# Antibody Fv mutations against a bacterial TusA family sulfurtransferase

Target, a sulfurtransferase TusA family protein: MSSPGETTLDTRGLLCPQPIIDLASALGQLAVGEEILILSDDMAFELDLRAWCAGTGHELLDLTSEGPVYRARVRKQARG

Starting Fv, with heavy (HC) and light (LC) chains each numbered sequentially: VH: EVQLVESGGGVVQPGGSLRLSCVASGFTVSKSIMNWVRQAPGKGLEWVAFVWFEVDEEYYAESVRGRFTISRDDSKNTVFLQMDSLRPEDTAIYYCAKNEILRGGRNASIYIAHWGQGTLVTVSS VL: QSALTQPASVSGSPGQSITISCTGTSSDVGRLRFVSWYRQHPGEAPKAIIFDASKRPSGISNRFSGSKFGNTASLTISGLQAEDEADYYCAANIILIAWLFGGGTKVTVL

This is the structural model for those sequences.
């Protein structure tokens, strides 16, 4: 399911773990299968996001960087 | 004043089941991140489960995954731990505990701020 | 078995300072984020005494201090007192998905 309504979460300027806390809160507002685009410029973001998705089961669809900015697309999964 | 009171511990045979309760006061469990942490006799602390009810996220230690389940009753401000297929190595004092997330400026801090007094589970034939 | 290593015991005399180490592996670099320390007196529940590696919850004496360098976090108890005799655990939050505890350190006041 693509991300209807273009849900975008901009966490640039925030330091770990804040981007992941904000992602968890935003995903809590979504239905299973919905997607979110998250932006971050925190140096730890890629490591944090990959670990968090692996542990939670939410799907990391894409993760790219342009300069210091990461752009990641995450799909909410039914997970406990 | 934040308080957590666990109950439901007891003696069961291997393969049996128990349901632990954690009654909370001074905060709302549905808005909080809750943990179960256990401590076998004479041993250290072992994290069992982590749940963030508001965003529907729950996680279990590998040693209990598939056997233990967290649930809640909002009308009683209570968290439960359903323990099935119990094994002797599950023998422990089980603590209910609440995370604190302290947001400040551009970052946040996380720690286990409040603990109950625990309830003893003994799995023995 | 814990992935955070603490010494089994540390002892000191009243008035001394002692330090308890908590070391993760290099693969645990992220696991030492949000390091916290818990004191447990015999027969009691743990109590948080340090969070975020170096901060004290309200009501915790400034005799307790914490630091982190590389893969090692440290808890220092200055002005050691009899009531400091307890077990001490470090813990790391694995980015909102788990807690990892150290094996614990028994502090003895001689």
């Amino acid at each position: 399911m693509s991300s209807p309504g273009e849900t975008t979460l901009d966490t640039r300027g925030l330091l770990c773990p804040q981007p992941i806390i904000d992602l968890a809160s935003a995903l809590g507002q979504l239905a299973v299968g919905e997607e979110i685009l998250i932006l971050s410029d925190d140096m730890a973001f890629e490591l944090d996001l990959r670990a968090w998705c692996a542990g939670t089961g939410h799907e990391l669809l894409d993760l790219t960087s342009e300069g210091p900015v990461y752009r990641a697309r995450v799909r909410k999964q039914a997970r406990g | 004043e934040v308080q957590l009171v666990e109950s439901g511990g007891g003696v069961v045979q291997p393969g049996g089941s128990l349901r632990l309760s954690c009654v909370a006061s001074g905060f709302t469990v549905s808005k909080s991140i809750m943990n179960w942490v256990r401590q076998a006799p004479g041993k250290g602390l072992e994290w069992v489960a982590f749940v963030w009810f508001e965003v529907d996220e729950e996680y279990y230690a590998e040693s209990v995954r598939g056997r233990f389940t967290i649930s809640r009753d909002d009308s009683k401000n209570t968290v439960f731990l359903q323990m099935d297929s119990l094994r002797p190595e599950d023998t422990a004092i089980y603590y209910c505990a609440k995370n604190e997330i302290l947001r400040g400026g551009r970052n946040a801090s996380i720690y286990i701020a409040h603990w109950g007094q625990g309830t003893l589970v003994t799995v023995s034939s | 078995q814990s992935a955070l290593t603490q010494p089994a015991s540390v002892s000191g005399s009243p008035g001394q300072s002692i330090t308890i180490s908590c070391t993760g592996t290099s693969s645990d670099v992220g696991r030492l984020r949000f390091v916290s320390w818990y004191r447990q007196h015999p027969g009691e529940a743990p109590k948080a005494i340090i969070f975020d590696a170096s901060k004290r919850p309200s009501g915790i004496s400034n005799r307790f201090s914490g630091s982190k360098f590389g893969n090692t976090a440290s808890l220092t108890i200055s002005g050691l007192q009899a009531e400091d005799e307890a077990d001490y655990y470090c813990a790391a939050n694995i980015i909102l998905i788990a807690w990892l505890f150290g094996g614990g350190t028994k502090v003895t006041v001689l």

All structures and mutational effects described here were computed, not measured.

## Round 1: LC R33H + I97V

LC R33 formed a salt bridge with target D48, and LC I97 lay against G55. Predicted affinity fell when both were mutated. The histidine made no stable contact, while the valine touched target W52 and G55. The broken ion pair may have contributed, although the mutations were not tested separately.

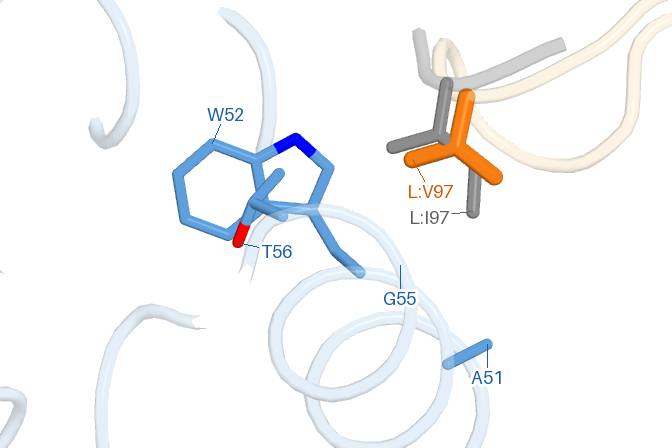
LC I97V beside target W52 and G55, with the old side chain gray, the new one orange and target residues blue. The close-ups each come from a single predicted structure, whose polar contacts are dashed; some don't hold up in repeat predictions, and the text doesn't count them.

## Round 2: HC E58D + I101P

HC E58 grazed target G80, and HC I101 grazed I21. Replacing them was predicted to diminish binding. The aspartate gained a salt bridge with target R79 and HC L102 reached I21, but the proline lacked steady contact and HC R106 lost its backbone hydrogen bond to target L15. Proline may have distorted CDR-H3.

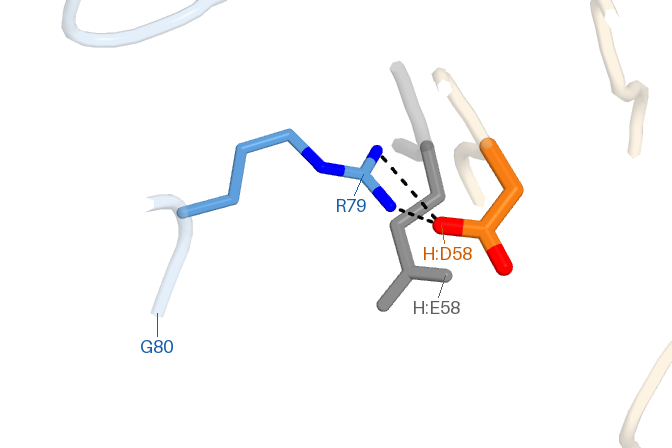
HC E58D near target R79 and G80.

## Round 3: HC D56Y + R103V

HC D56 lay just within reach of target R79, and HC R103 paired with D22. The mutations were computed to be unfavorable. Neither new residue engaged the target consistently, and removing an acid near R79 was one possible cost.

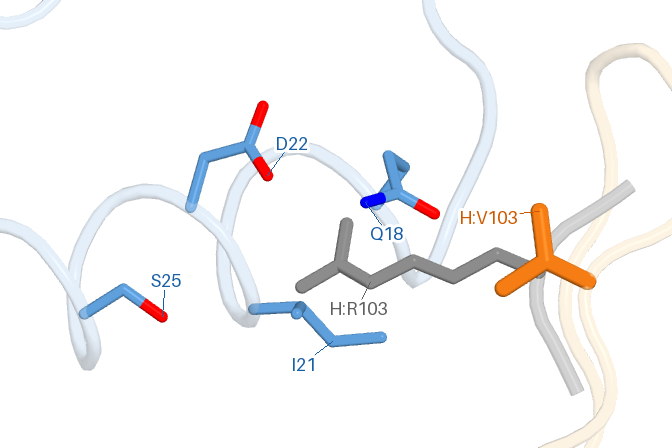
HC R103V near target I21 and D22.

## Round 4: HC D56W + I110W

HC D56 skirted target R79, while HC I110 lightly touched P17 and I21. Two tryptophans here were predicted to be deleterious. HC W56 made a backbone hydrogen bond with target R79 and HC W110 met I21, but the salt bridge from HC R103 to target D22 disappeared. The added bulk may have displaced neighboring residues.

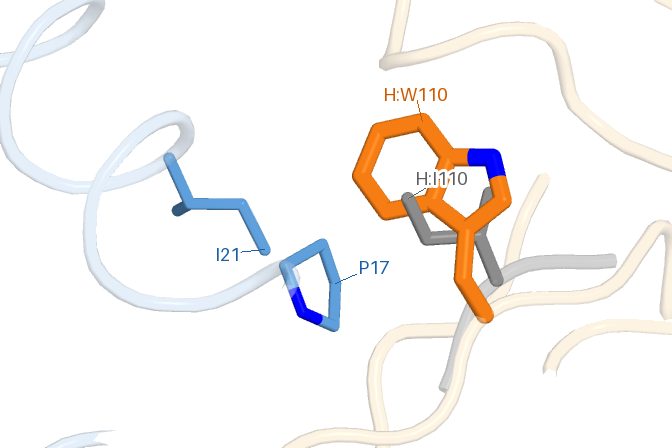
HC I110W beside target P17 and I21.

## Round 5: HC A108S + LC I95L

HC A108 rested on target P17, and LC I95 spanned P17, I20, D48 and W52. Predicted affinity dropped. The serine hydrogen-bonded to target Q18, and the leucine contacted D48 and W52, but both left P17. LC L96 also lost target I20. New polar contacts apparently did not repay the lost nonpolar packing.

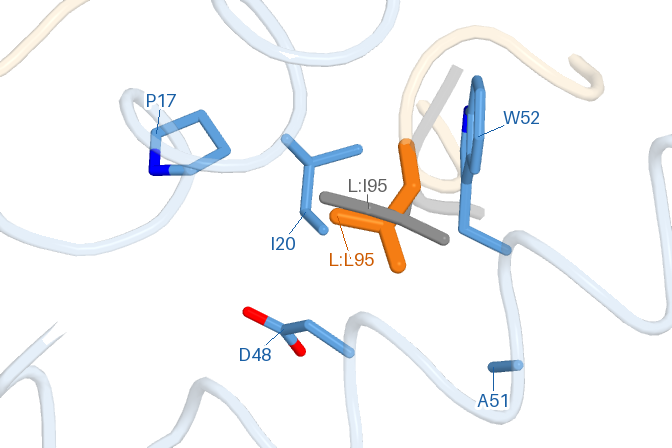
LC I95L among target P17, I20, D48 and W52.

## Round 6: LC F34V + L96Q

LC F34 covered target P17, and LC L96 lay on I20 and I21. This pair was predicted to diminish binding. The valine only brushed target C16 and P17, the glutamine contacted I20 and D48, and HC R106 lost its backbone bond to L15. Despite gains elsewhere, smaller or more polar side chains probably suited this hydrophobic patch less well.

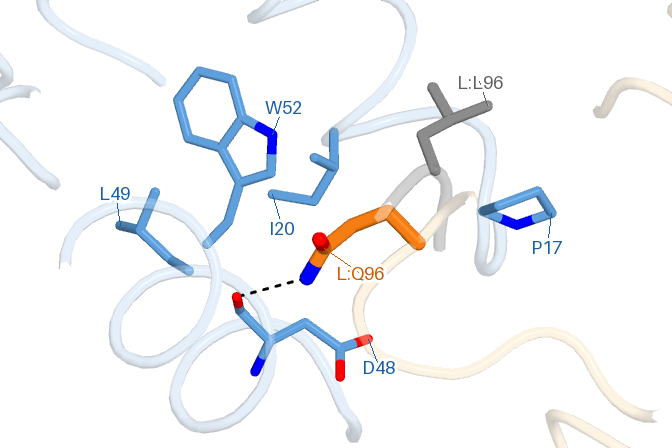
LC L96Q near target I20 and D48, with the old binder superposed on the new pose.

## Round 7: HC Y59I + R103Q

HC Y59 leaned on target T56, and HC R103 formed the salt bridge with D22. Predicted affinity rose, and this became the working design. Both new residues made only glancing contacts, but HC E57 gained target T56 and LC I97 gained A51, while HC V55 left G28. The interface may have settled into a better fit. The D22 salt bridge appeared dispensable, so its loss alone was unlikely to explain rounds 3 and 4.

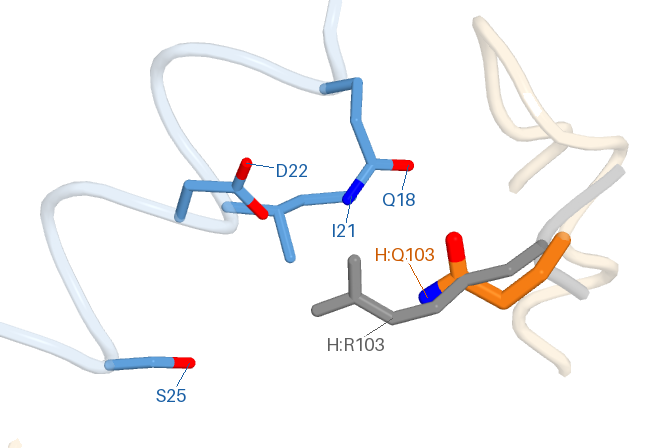
HC R103Q near target Q18, I21 and D22.

## Round 8: LC R33K + I95F

In the new working design, LC R33 touched target C16, and LC I95 contacted P17, I20 and D48. The mutations were computed to be strongly unfavorable. The lysine scarcely reached C16, and the phenylalanine moved to target A51, which LC I97 lost. As with leucine in round 5, the replacement for LC I95 gave up P17 and I20, suggesting that isoleucine's shape mattered.

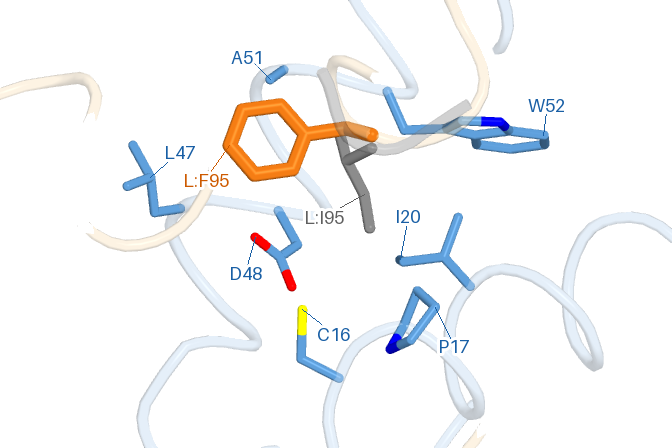
LC I95F among target P17, I20, D48 and A51.

## Round 9: HC D56E + E57T

HC D56 now formed a salt bridge with target R79, while HC E57 touched T56 and hydrogen-bonded to H58. The changes were predicted to be deleterious. The longer acid switched to target K76, and the threonine kept only T56. Side-chain reach therefore seemed to matter alongside charge.

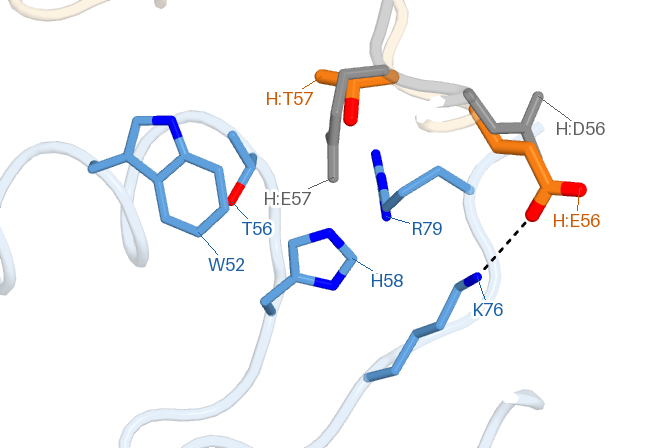
HC D56E + E57T near target T56, H58, K76 and R79.

## Round 10: LC L96D + I97H

LC L96 contacted target I21, and LC I97 lay across A51, W52 and G55. Predicted affinity fell sharply. The variant could not be placed on the target reliably, so its contacts were unknown. Burying an acid and a polar ring against this largely nonpolar helical surface would plausibly be costly.

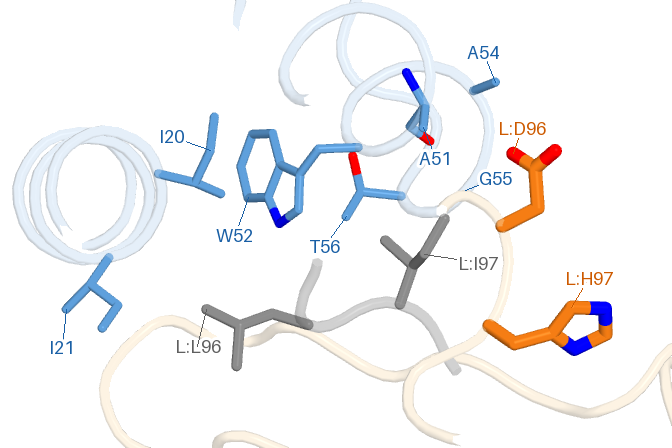
LC L96D + I97H near target I21, W52 and G55, with the variant superposed on the earlier pose.

## Round 11: HC E57G + R106L

HC E57 engaged target T56 and H58, while HC R106 hydrogen-bonded to the backbones of G13 and L15. The pair was predicted to diminish binding greatly. Glycine made no lasting contact. Leucine lay against target L15 and kept that backbone bond but lost the one to G13. Removing polar anchors from two loops likely explained the decline.

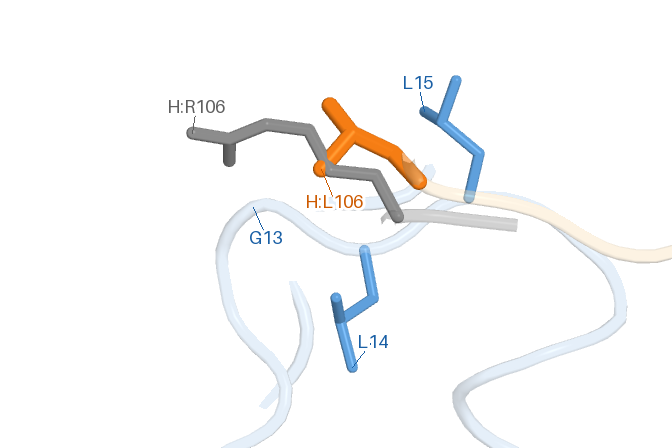
HC R106L beside target G13, L14 and L15.

## Round 12: HC D56L + R106Y

HC D56 paired with target R79, and HC R106 bonded to G13 and L15. These mutations were computed to be highly unfavorable. The leucine could not form the salt bridge, and the tyrosine retained L15 but not G13. Together with round 11, this suggested that packing against L15 could not replace arginine's hydrogen bond.

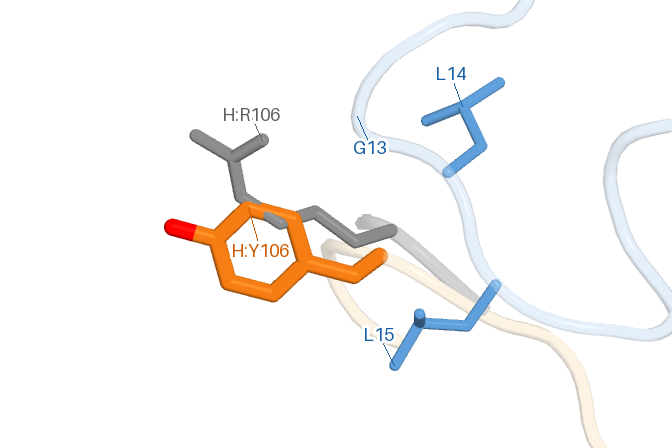
HC R106Y beside target G13, L14 and L15.

## Round 13: HC N107S + LC N93D

HC N107 rested against target L15, whereas LC N93 had no regular target contact. The mutations were predicted to boost binding and were carried forward. The serine kept L15 and added a hydrogen bond to the target C16 backbone, which its short hydroxyl side chain seemed well placed to reach. The aspartate made no steady contact, though an indirect contribution remained possible.

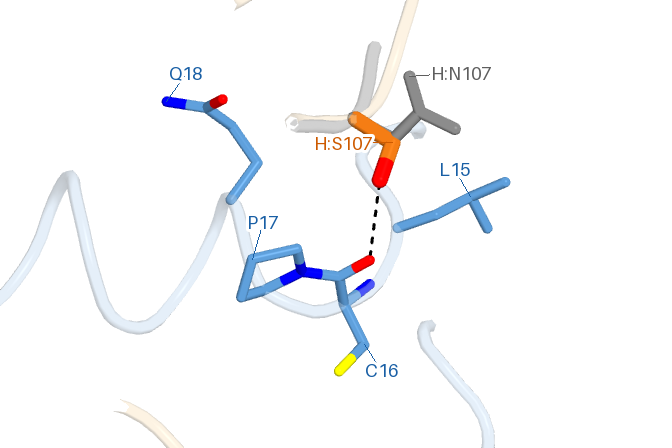
HC N107S beside target L15 and C16.

## Round 14: HC V55E + LC F34Y

HC V55 sat on target A24 and S25, and LC F34 on C16 and P17. Predicted affinity declined. The glutamate hydrogen-bonded to S25 and the tyrosine to the C16 backbone, but the glutamate left A24 and HC W52 lost target I21. The new bonds may not have offset the cost of desolvating polar groups and loosening nonpolar contacts.

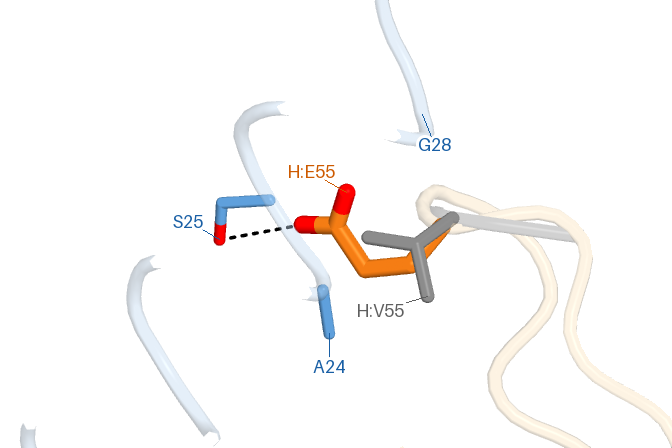
HC V55E near target A24 and S25.

## Round 15: LC R33Y + F34L

LC R33 touched target C16, and LC F34 touched C16 and P17. The pair was predicted to be neutral and was not retained. The tyrosine preserved the C16 contact and the leucine preserved P17. Covering these residues appeared to matter more than a positive charge at LC 33 or a ring at LC 34.

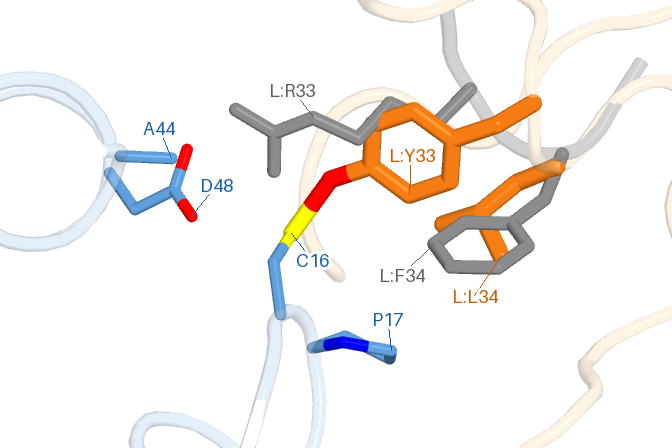
LC R33Y + F34L beside target C16 and P17.

## Round 16: HC N99Q + LC I94V

Neither HC N99 nor LC I94 contacted the target consistently. Mutating them was predicted to be beneficial, and both changes entered the working design. The new residues also made no steady contact, and HC E57 lost its packing against target H58. The contacts did not explain the gain, which may have reflected altered support of the CDR3 loops.

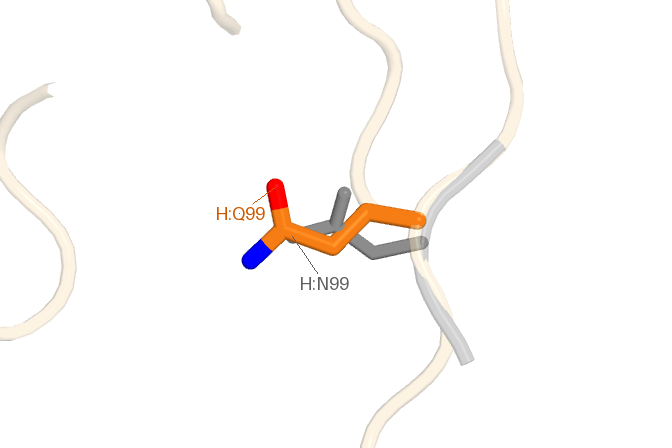
HC N99Q, with no target residue close enough to be drawn.

## Round 17: HC I110L + LC L96A

HC I110 lay on target P17, and LC L96 on I21. Predicted affinity fell steeply. The leucine kept P17, but the alanine lost I21 and merely brushed target W52, and LC I97 lost G55. Truncating LC L96 was the likelier cause, consistent with the other replacements there, although none was tested alone.

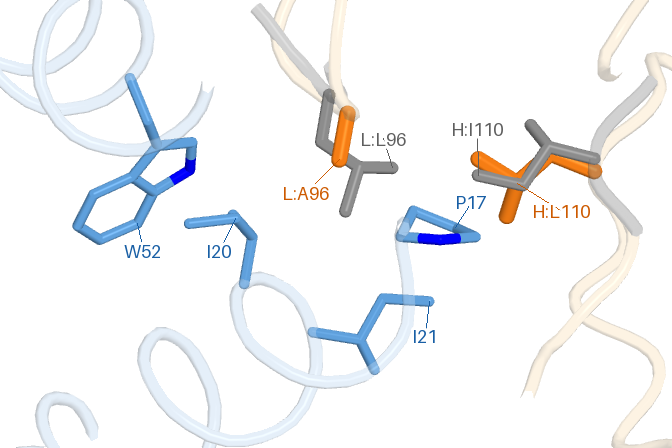
HC I110L + LC L96A near target P17, I21 and W52.

## The final design and the target's preferences

The best design was that of round 16, carrying HC Y59I + N99Q + R103Q + N107S and LC N93D + I94V. Its interface was modeled with confidence, and its predicted affinity was far above that of the starting Fv.

Final sequence: VH: EVQLVESGGGVVQPGGSLRLSCVASGFTVSKSIMNWVRQAPGKGLEWVAFVWFEVDEEIYAESVRGRFTISRDDSKNTVFLQMDSLRPEDTAIYYCAKQEILQGGRSASIYIAHWGQGTLVTVSS VL: QSALTQPASVSGSPGQSITISCTGTSSDVGRLRFVSWYRQHPGEAPKAIIFDASKRPSGISNRFSGSKFGNTASLTISGLQAEDEADYYCAADVILIAWLFGGGTKVTVL

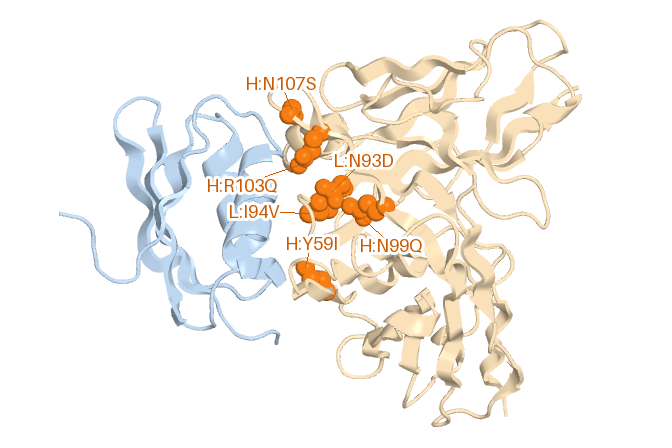
The final complex, with the target pale blue, the binder pale orange and side chains that differ from the start as orange spheres.

The predictions favored nonpolar coverage of target P17, I20, I21 and A24. LC F34 and I95, with HC A108 and I110, surrounded P17, and LC I95 also reached I20. LC L96 and HC I101 and W52 covered I21, while HC W52 and V55 met A24. LC I97 covered target A51, W52 and G55. The aliphatic run at LC 95–97 appeared especially sensitive, whereas LC 33 and 34 tolerated a tyrosine and leucine pair that still covered target C16 and P17.

Around this core, the predictions favored precisely placed polar groups: HC R106 and S107 for the target backbone at G13, L15 and C16, HC E57 for H58, and the acids HC D56 and E58 for R79. A salt bridge to target D22 was not required.

Because mutations always came in pairs, individual preferences remained inferences. The predictions argued against shrinking, reshaping or adding polarity to LC 95–97, replacing HC D56, E57 or R106, and trading nonpolar packing for an extra hydrogen bond.